Substitutions in a nanobody directed at an Actinomycetes acetyltransferase

The target is an acetyltransferase from Actinomycetes: MSIPERTAENGYEGRRFTSGDVPAGVESPTATYRQDGDLLWGEFAGGHARRGALTGVCAPDGTLDFAYCMVLDTGEIVSGRCHSTPETLADGRVRLHEEWERYGEHAATGVSLLEELPTATATATTATENEHEHEDEDRT

The starting nanobody, numbered sequentially along its chain, is: QLQLVESGGGLVQAGGSMRLSCAASGSYNLKGMGWHRQAPGKQRELVAAIFRGTTLVDDSVKGRFTISRDNTKNTVYLQMNSLKVEDTAVYYCARGRSFMEDEDYWGQGTQVTVSS

In silico complex, binder last:
């Protein structure tokens, strides 16, 4: 099965992800992924990440490889790379199995999960989280 | 603040089994955890991780080690079977940290020594 014919839809476009390892009541960084063909990019913030960005590629099987950087609340700048393998959940949301590495003086490696934010949570939360009309666009 | 406390280490003969535990203190519901180990003179390496209902196990221990959790006790376990001398290391539990997060939370470590 090939996906080079998918010019109208990108599997990660507009999807939002957060860490799967957050204690109750703790803010976790949230990322919004964008995609155009095999190009993947995104922005993230939250927790101690004041602003982050990522850019990379999406393979035909949905596997991601990207570089990322962020500025922390301390002013420190962190950069690294990440390899993500997708898993489709029963409700259609994506879970990303991640192997990441940081470069430089803060060199480290790790594994983690990101999970797509649930649609029901987005629609059930305050209007402020939705801020804009993305669910309205689905209905109009 | 999150505190992670490992227990269950010690001396075991090769071919034996051992179960490590990692308990989180405080009102904390762990959603993801990993076990790492550091042998003398080597870098700390991931052994196994559990995130919600998904487990990851390093190839070097696959089939021998199993990670599991008990949410009622806020505890994560590492069952180690068919132990080998090369499994000798200090074992650390850690909260799973995404690439977007800056904080590590590690336990103090527990020594596992496998004798021939």

All structures and binding outcomes described here are computational predictions, and none has been measured.

The substitutions G32L+S98K are computed to be strongly unfavorable, so the starting design remains the parent. There, the binder's Gly32 in CDR1 makes a backbone hydrogen bond to target Asp21, and its Ser98 in CDR3 lightly contacts the target around Ser19 and Ser112. Larger side chains may crowd these sites, but the variant cannot be placed reliably.

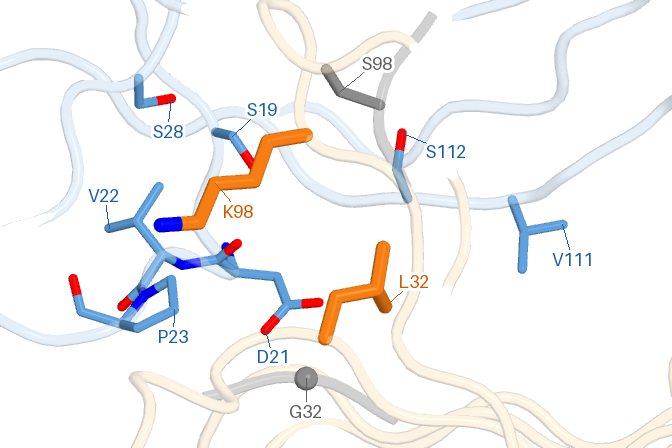
G32L+S98K overlaid on the parent's pose near target Ser19, Asp21 and Ser112, with old side chains gray, new ones orange and target residues blue. Throughout, dashed lines are the polar contacts of just the one model drawn; only those that persist from model to model count as bonds in the text.

F99W+E101N is predicted to bind worse than the parent. Binder Phe99 occupies a largely aromatic pocket that includes target Phe44, Phe66, Tyr68 and Trp100, while binder Glu101 rests against target Pro29. The variant's binding geometry is uncertain, and either substitution could be responsible.

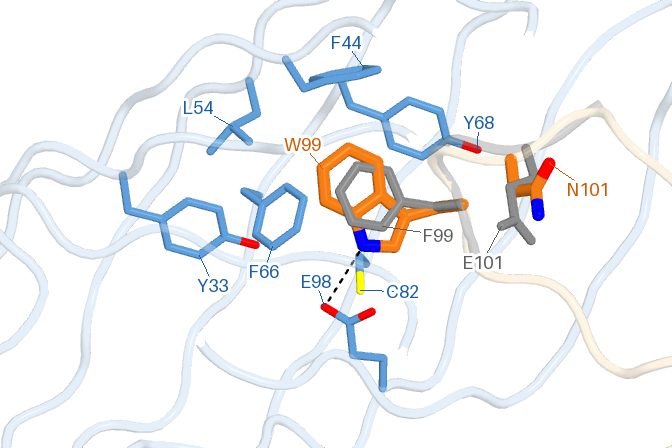
F99W+E101N with target Phe44, Leu54, Phe66 and Tyr68.

A design carrying G32Y+G96R is expected to be a weaker binder. Both glycines lie near target Asp21, and Gly96 also grazes target Val111. The new contacts are unresolved, though space may be too limited for such bulky replacements.

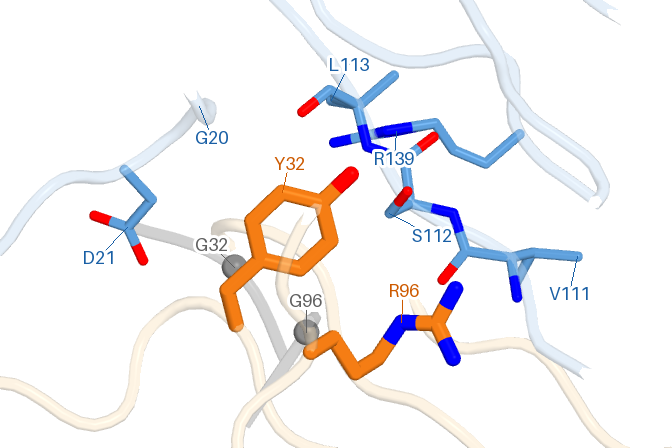
G32Y+G96R with target Asp21, Val111 and Ser112.

Y28V+E101L is computed to be unfavorable. In the parent, Tyr28 lies against target Pro23 and Glu101 against target Pro29. Aromatic rings pair well with proline, an interaction valine cannot reproduce, but there is no dependable model of the variant to confirm this as the cause.

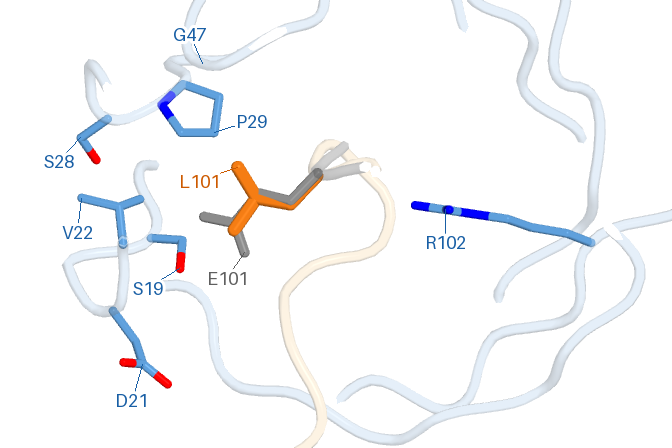
E101L with target Ser19, Ser28, Pro29 and Arg102.

With R97L+E101R, the nanobody is predicted to bind worse. Its Arg97 contacts target Trp100 but sits near the like charge of target Arg102. Leucine removes that repulsion, while arginine at 101 may introduce another, since the backbone there bonds to the same Arg102. The variant's placement is too uncertain to check this.

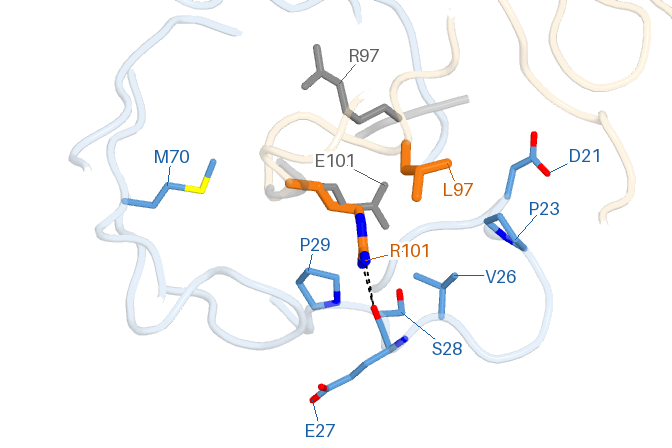
R97L+E101R with target Asp21, Pro23, Ser28 and Pro29.

F51I+G96R is expected to give a weaker binder. The parent's Phe51, in CDR2, covers the target strand from Val111 to Leu113. Isoleucine may cover it less well, and arginine may again fit poorly at 96, although no reliable complex emerges to distinguish these effects.

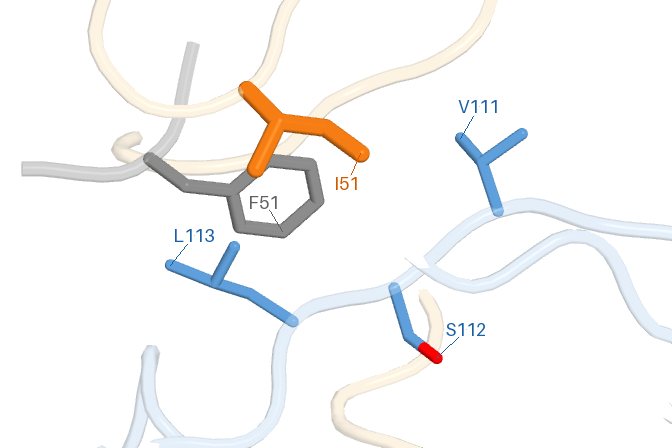
F51I with target Val111, Ser112 and Leu113.

T54R+M100F is predicted to bind better and becomes the parent. Binder Phe100 keeps methionine's contacts with target Pro29, Phe44 and Leu114 and adds Thr18 and Ala31, suggesting that the ring fills this mostly nonpolar site more fully. Binder Arg54 only brushes target His97, against which threonine was packed. Elsewhere, the binder's Leu2 reaches target Pro23, and its Lys31 gains contact with target Leu113 and a hydrogen bond to the Gly20 backbone. Losses include the salt bridge from binder Arg52 to target Glu115. Neither substitution can be credited alone.

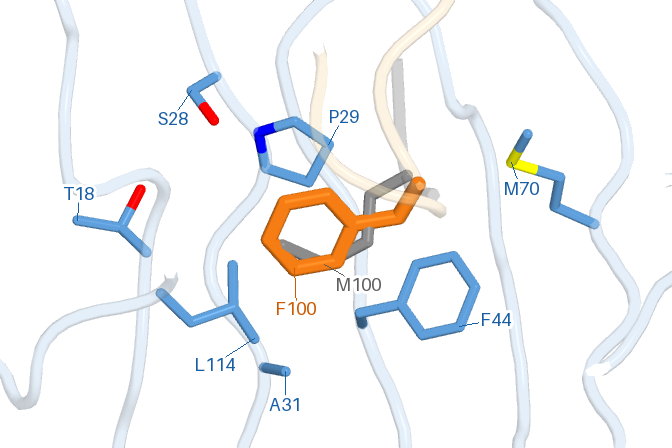
M100F with target Thr18, Pro29, Ala31, Phe44 and Leu114.

On this parent, K31N+E101D is computed to be highly unfavorable. Binder Lys31 forms a salt bridge with target Glu115 besides its bond to Gly20, and binder Glu101 now hydrogen-bonds to target Ser28. The variant has no trustworthy pose, but both replacements are shorter and may fail to reach these partners, even though aspartate keeps its charge.

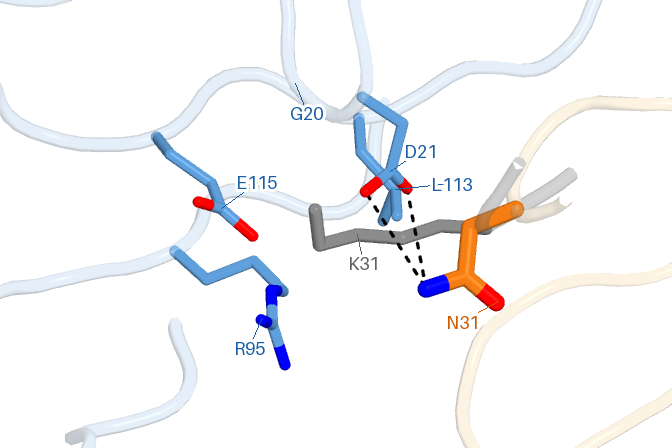
K31N with target Gly20, Asp21, Leu113 and Glu115.

K31A+E103P is predicted to bind much worse. Alanine cannot make lysine's salt bridge or side-chain hydrogen bond. Proline replaces a glutamate that hydrogen-bonds to target His48, and it may also distort CDR3. With the new arrangement undetermined, either loss is a plausible cause.

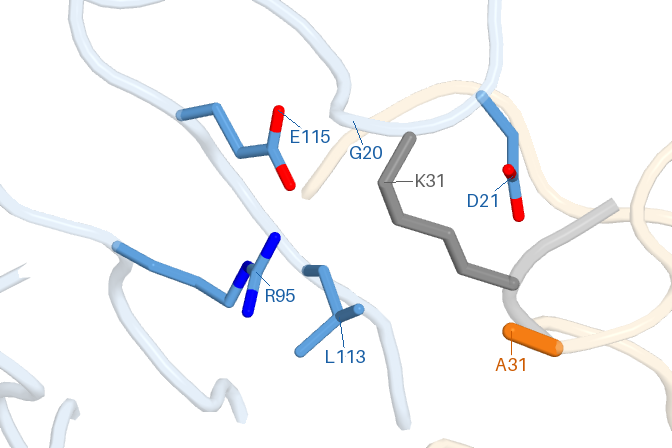
K31A overlaid on the parent's pose with target Gly20, Asp21, Leu113 and Glu115.

The F99D+Y105W design is expected to be a far weaker binder. Aspartate puts a small, charged group where Phe99 filled the target's aromatic pocket, and burying it would probably be costly. Binder Tyr105, which touches target Val26 and hydrogen-bonds to the Gly25 backbone, is replaced too. Neither new side chain can be located with confidence.

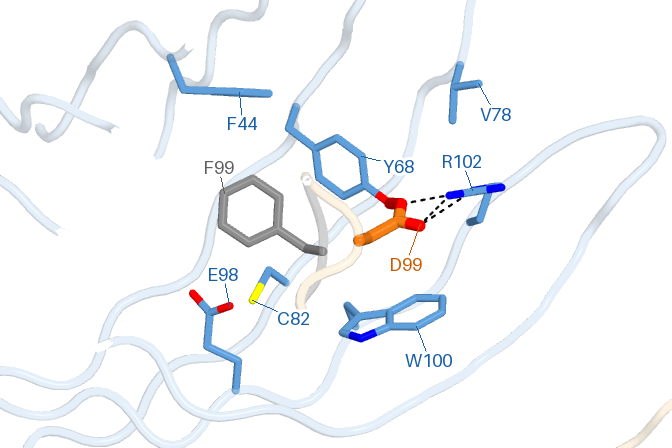
F99D with target Phe44, Tyr68, Glu98 and Trp100.

L56M+E101I is computed to be strongly unfavorable. In the parent, Leu56 rests on target Val111 and Glu101 bonds to target Ser28. Methionine stays nonpolar, whereas isoleucine gives up a polar group, making it the likelier cause, though the modelled complex is too uncertain to show it.

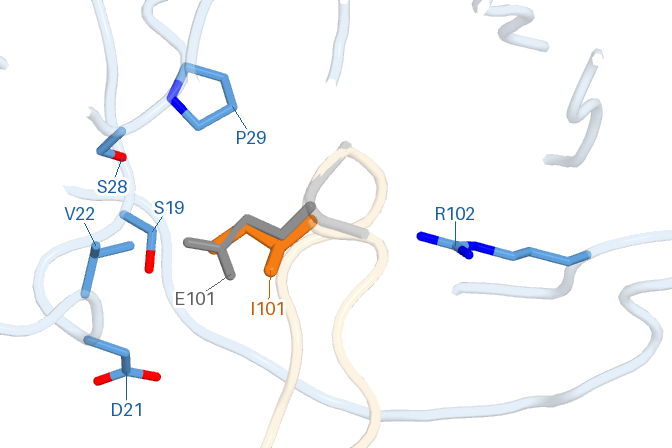
E101I with target Ser19, Ser28, Pro29 and Arg102.

With Y28M+S98V, binding is predicted to be much worse. The parent's Tyr28 contacts target Pro23 and Ala24, and its Ser98 hydrogen-bonds to the backbone of target Leu113. Losing the ring, the hydroxyl or both could explain the result; the variant finds no well-defined position.

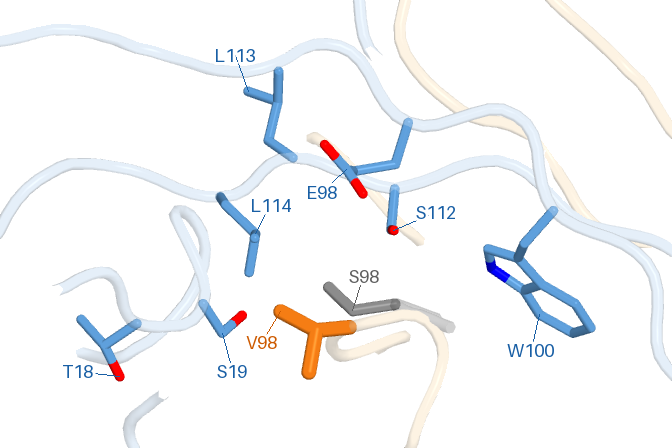
S98V with target Ser19, Ser112, Leu113 and Leu114.

G32N+R52G is expected to be a much stronger binder and is carried forward as the parent. Binder Asn32 lies against target Ser112, in place of glycine's backbone bond to Asp21. Binder Arg52 had sat near the positive charge of target Arg95 with no compensating salt bridge, whereas Gly52 only skims target His97 and Leu113. The binder's Phe51 and Arg54 gain contact with target His97 and Thr85, respectively, although its Lys31 now approaches target Arg95 and its Phe99 and Phe100 shed some contacts. Relief of repulsion at 52 and closer packing along the target strands may both contribute, but the two substitutions are not tested separately.

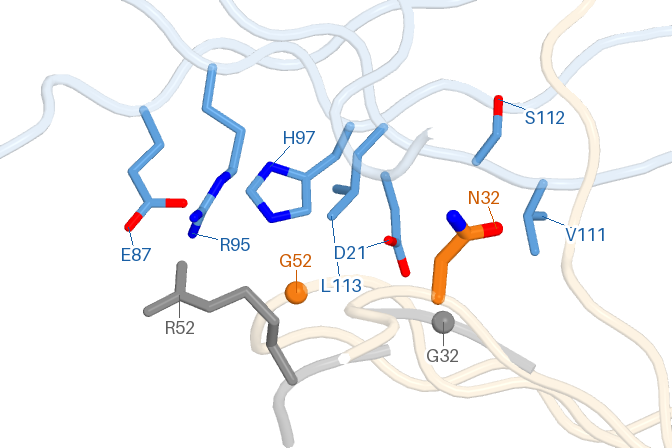
G32N+R52G with target Asp21, Arg95, His97 and Ser112.

Against this parent, G52M+R54K is predicted to bind far worse. Binder Met52 settles onto target Leu113, while binder Lys31 loses both that contact and its hydrogen bond to target Gly20, suggesting that methionine displaces it. Binder Lys54 makes no lasting contact, whereas arginine lay across target Thr85 and His97.

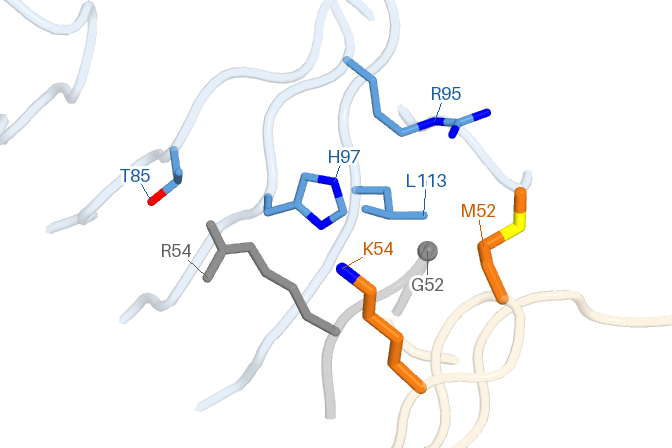
G52M+R54K with target Thr85, Arg95, His97 and Leu113.

L30K+D102W is computed to be roughly neutral, and the parent is kept. Binder position 30 goes from no stable contact to a glancing one with target Asp21. Binder Trp102 trades aspartate's salt bridge with target Arg102 for broad packing on His48, Leu72, Val78, Arg102 and His106. Elsewhere a hydrogen bond is gained and other contacts disappear, so gains and losses may cancel.

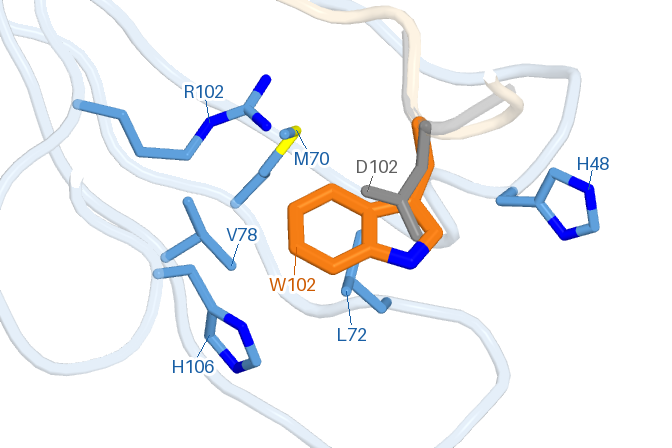
D102W with target His48, Leu72, Val78, Arg102 and His106.

G53D+F99W is predicted to bind about as well as the parent and is not retained. Binder Trp99 keeps phenylalanine's aromatic neighbors, adds target Leu54, Cys82 and Leu114, and hydrogen-bonds to Glu98, so the pocket appears to accept a larger ring. Binder Asp53, replacing a glycine that grazed target His97, brings negative charge near target Glu87 and could offset any benefit.

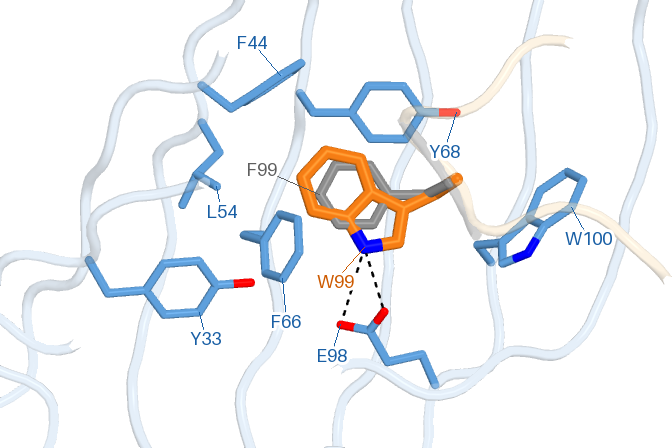
F99W with target Phe44, Leu54, Phe66, Tyr68, Glu98 and Trp100.

K31N+R97G is expected to be a weaker binder. Its Asn31 still touches target Leu113 but lacks lysine's bonds to Gly20 and Glu115. Its Gly97 keeps the backbone hydrogen bond to target Trp100 but loses arginine's packing there. Removing the repulsion with target Arg102 and gaining a salt bridge from binder Arg54 to target Glu99 apparently do not compensate.

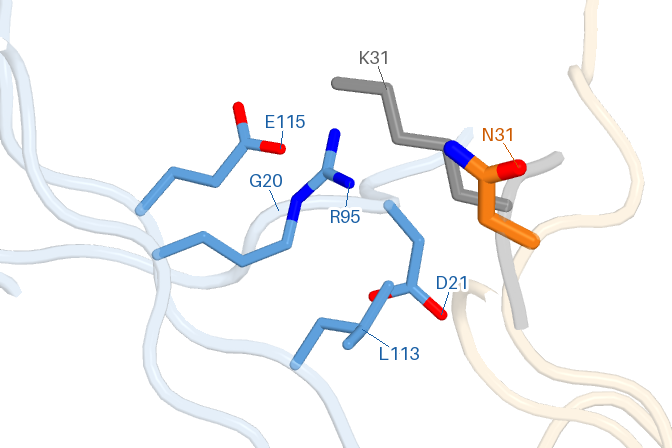
K31N with target Gly20, Leu113 and Glu115.

The best design overall carries G32N+R52G+T54R+M100F and is predicted to bind far better than the starting nanobody: QLQLVESGGGLVQAGGSMRLSCAASGSYNLKNMGWHRQAPGKQRELVAAIFGGRTLVDDSVKGRFTISRDNTKNTVYLQMNSLKVEDTAVYYCARGRSFFEDEDYWGQGTQVTVSS

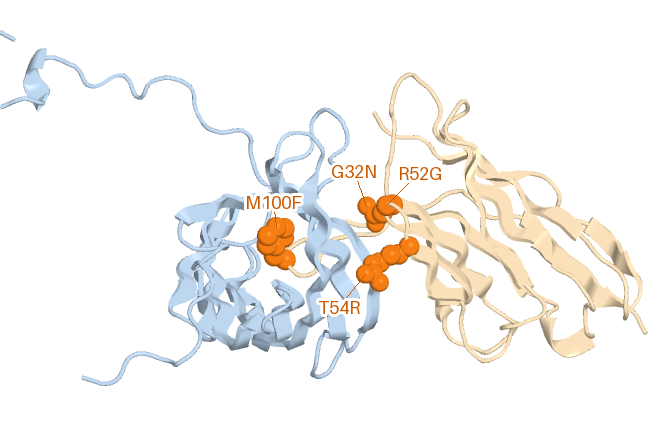
The final complex, with the target pale blue, the binder pale orange and the side chains changed from the start as orange spheres.

For this target, the predictions favor a CDR3 anchored by aromatic residues at 99 and 100. Phenylalanine at 99 fills the pocket of target Phe44, Phe66, Tyr68 and Trp100, where tryptophan also appears tolerable, and phenylalanine at 100 covers target Pro29 and Leu114. Around them, binder Ser98 and Glu101 supply hydrogen bonds and binder Arg97 lies on target Trp100. Every design that replaces Glu101 fares worse, though always with a second substitution present.

In CDR1, the favored residues are an aromatic at 28 against target Pro23, a lysine at 31 reaching target Gly20 and Glu115, and asparagine at 32. In CDR2, they are Phe51 and Arg54 lying on the target strands, with glycine at 52. As all substitutions come in pairs, these preferences are inferred. With that caution, the predictions argue against a negative charge at binder position 99, shorter side chains at 31 and 101, loss of the small hydroxyl side chain at 98, and bulky residues at 32, 52 and 96.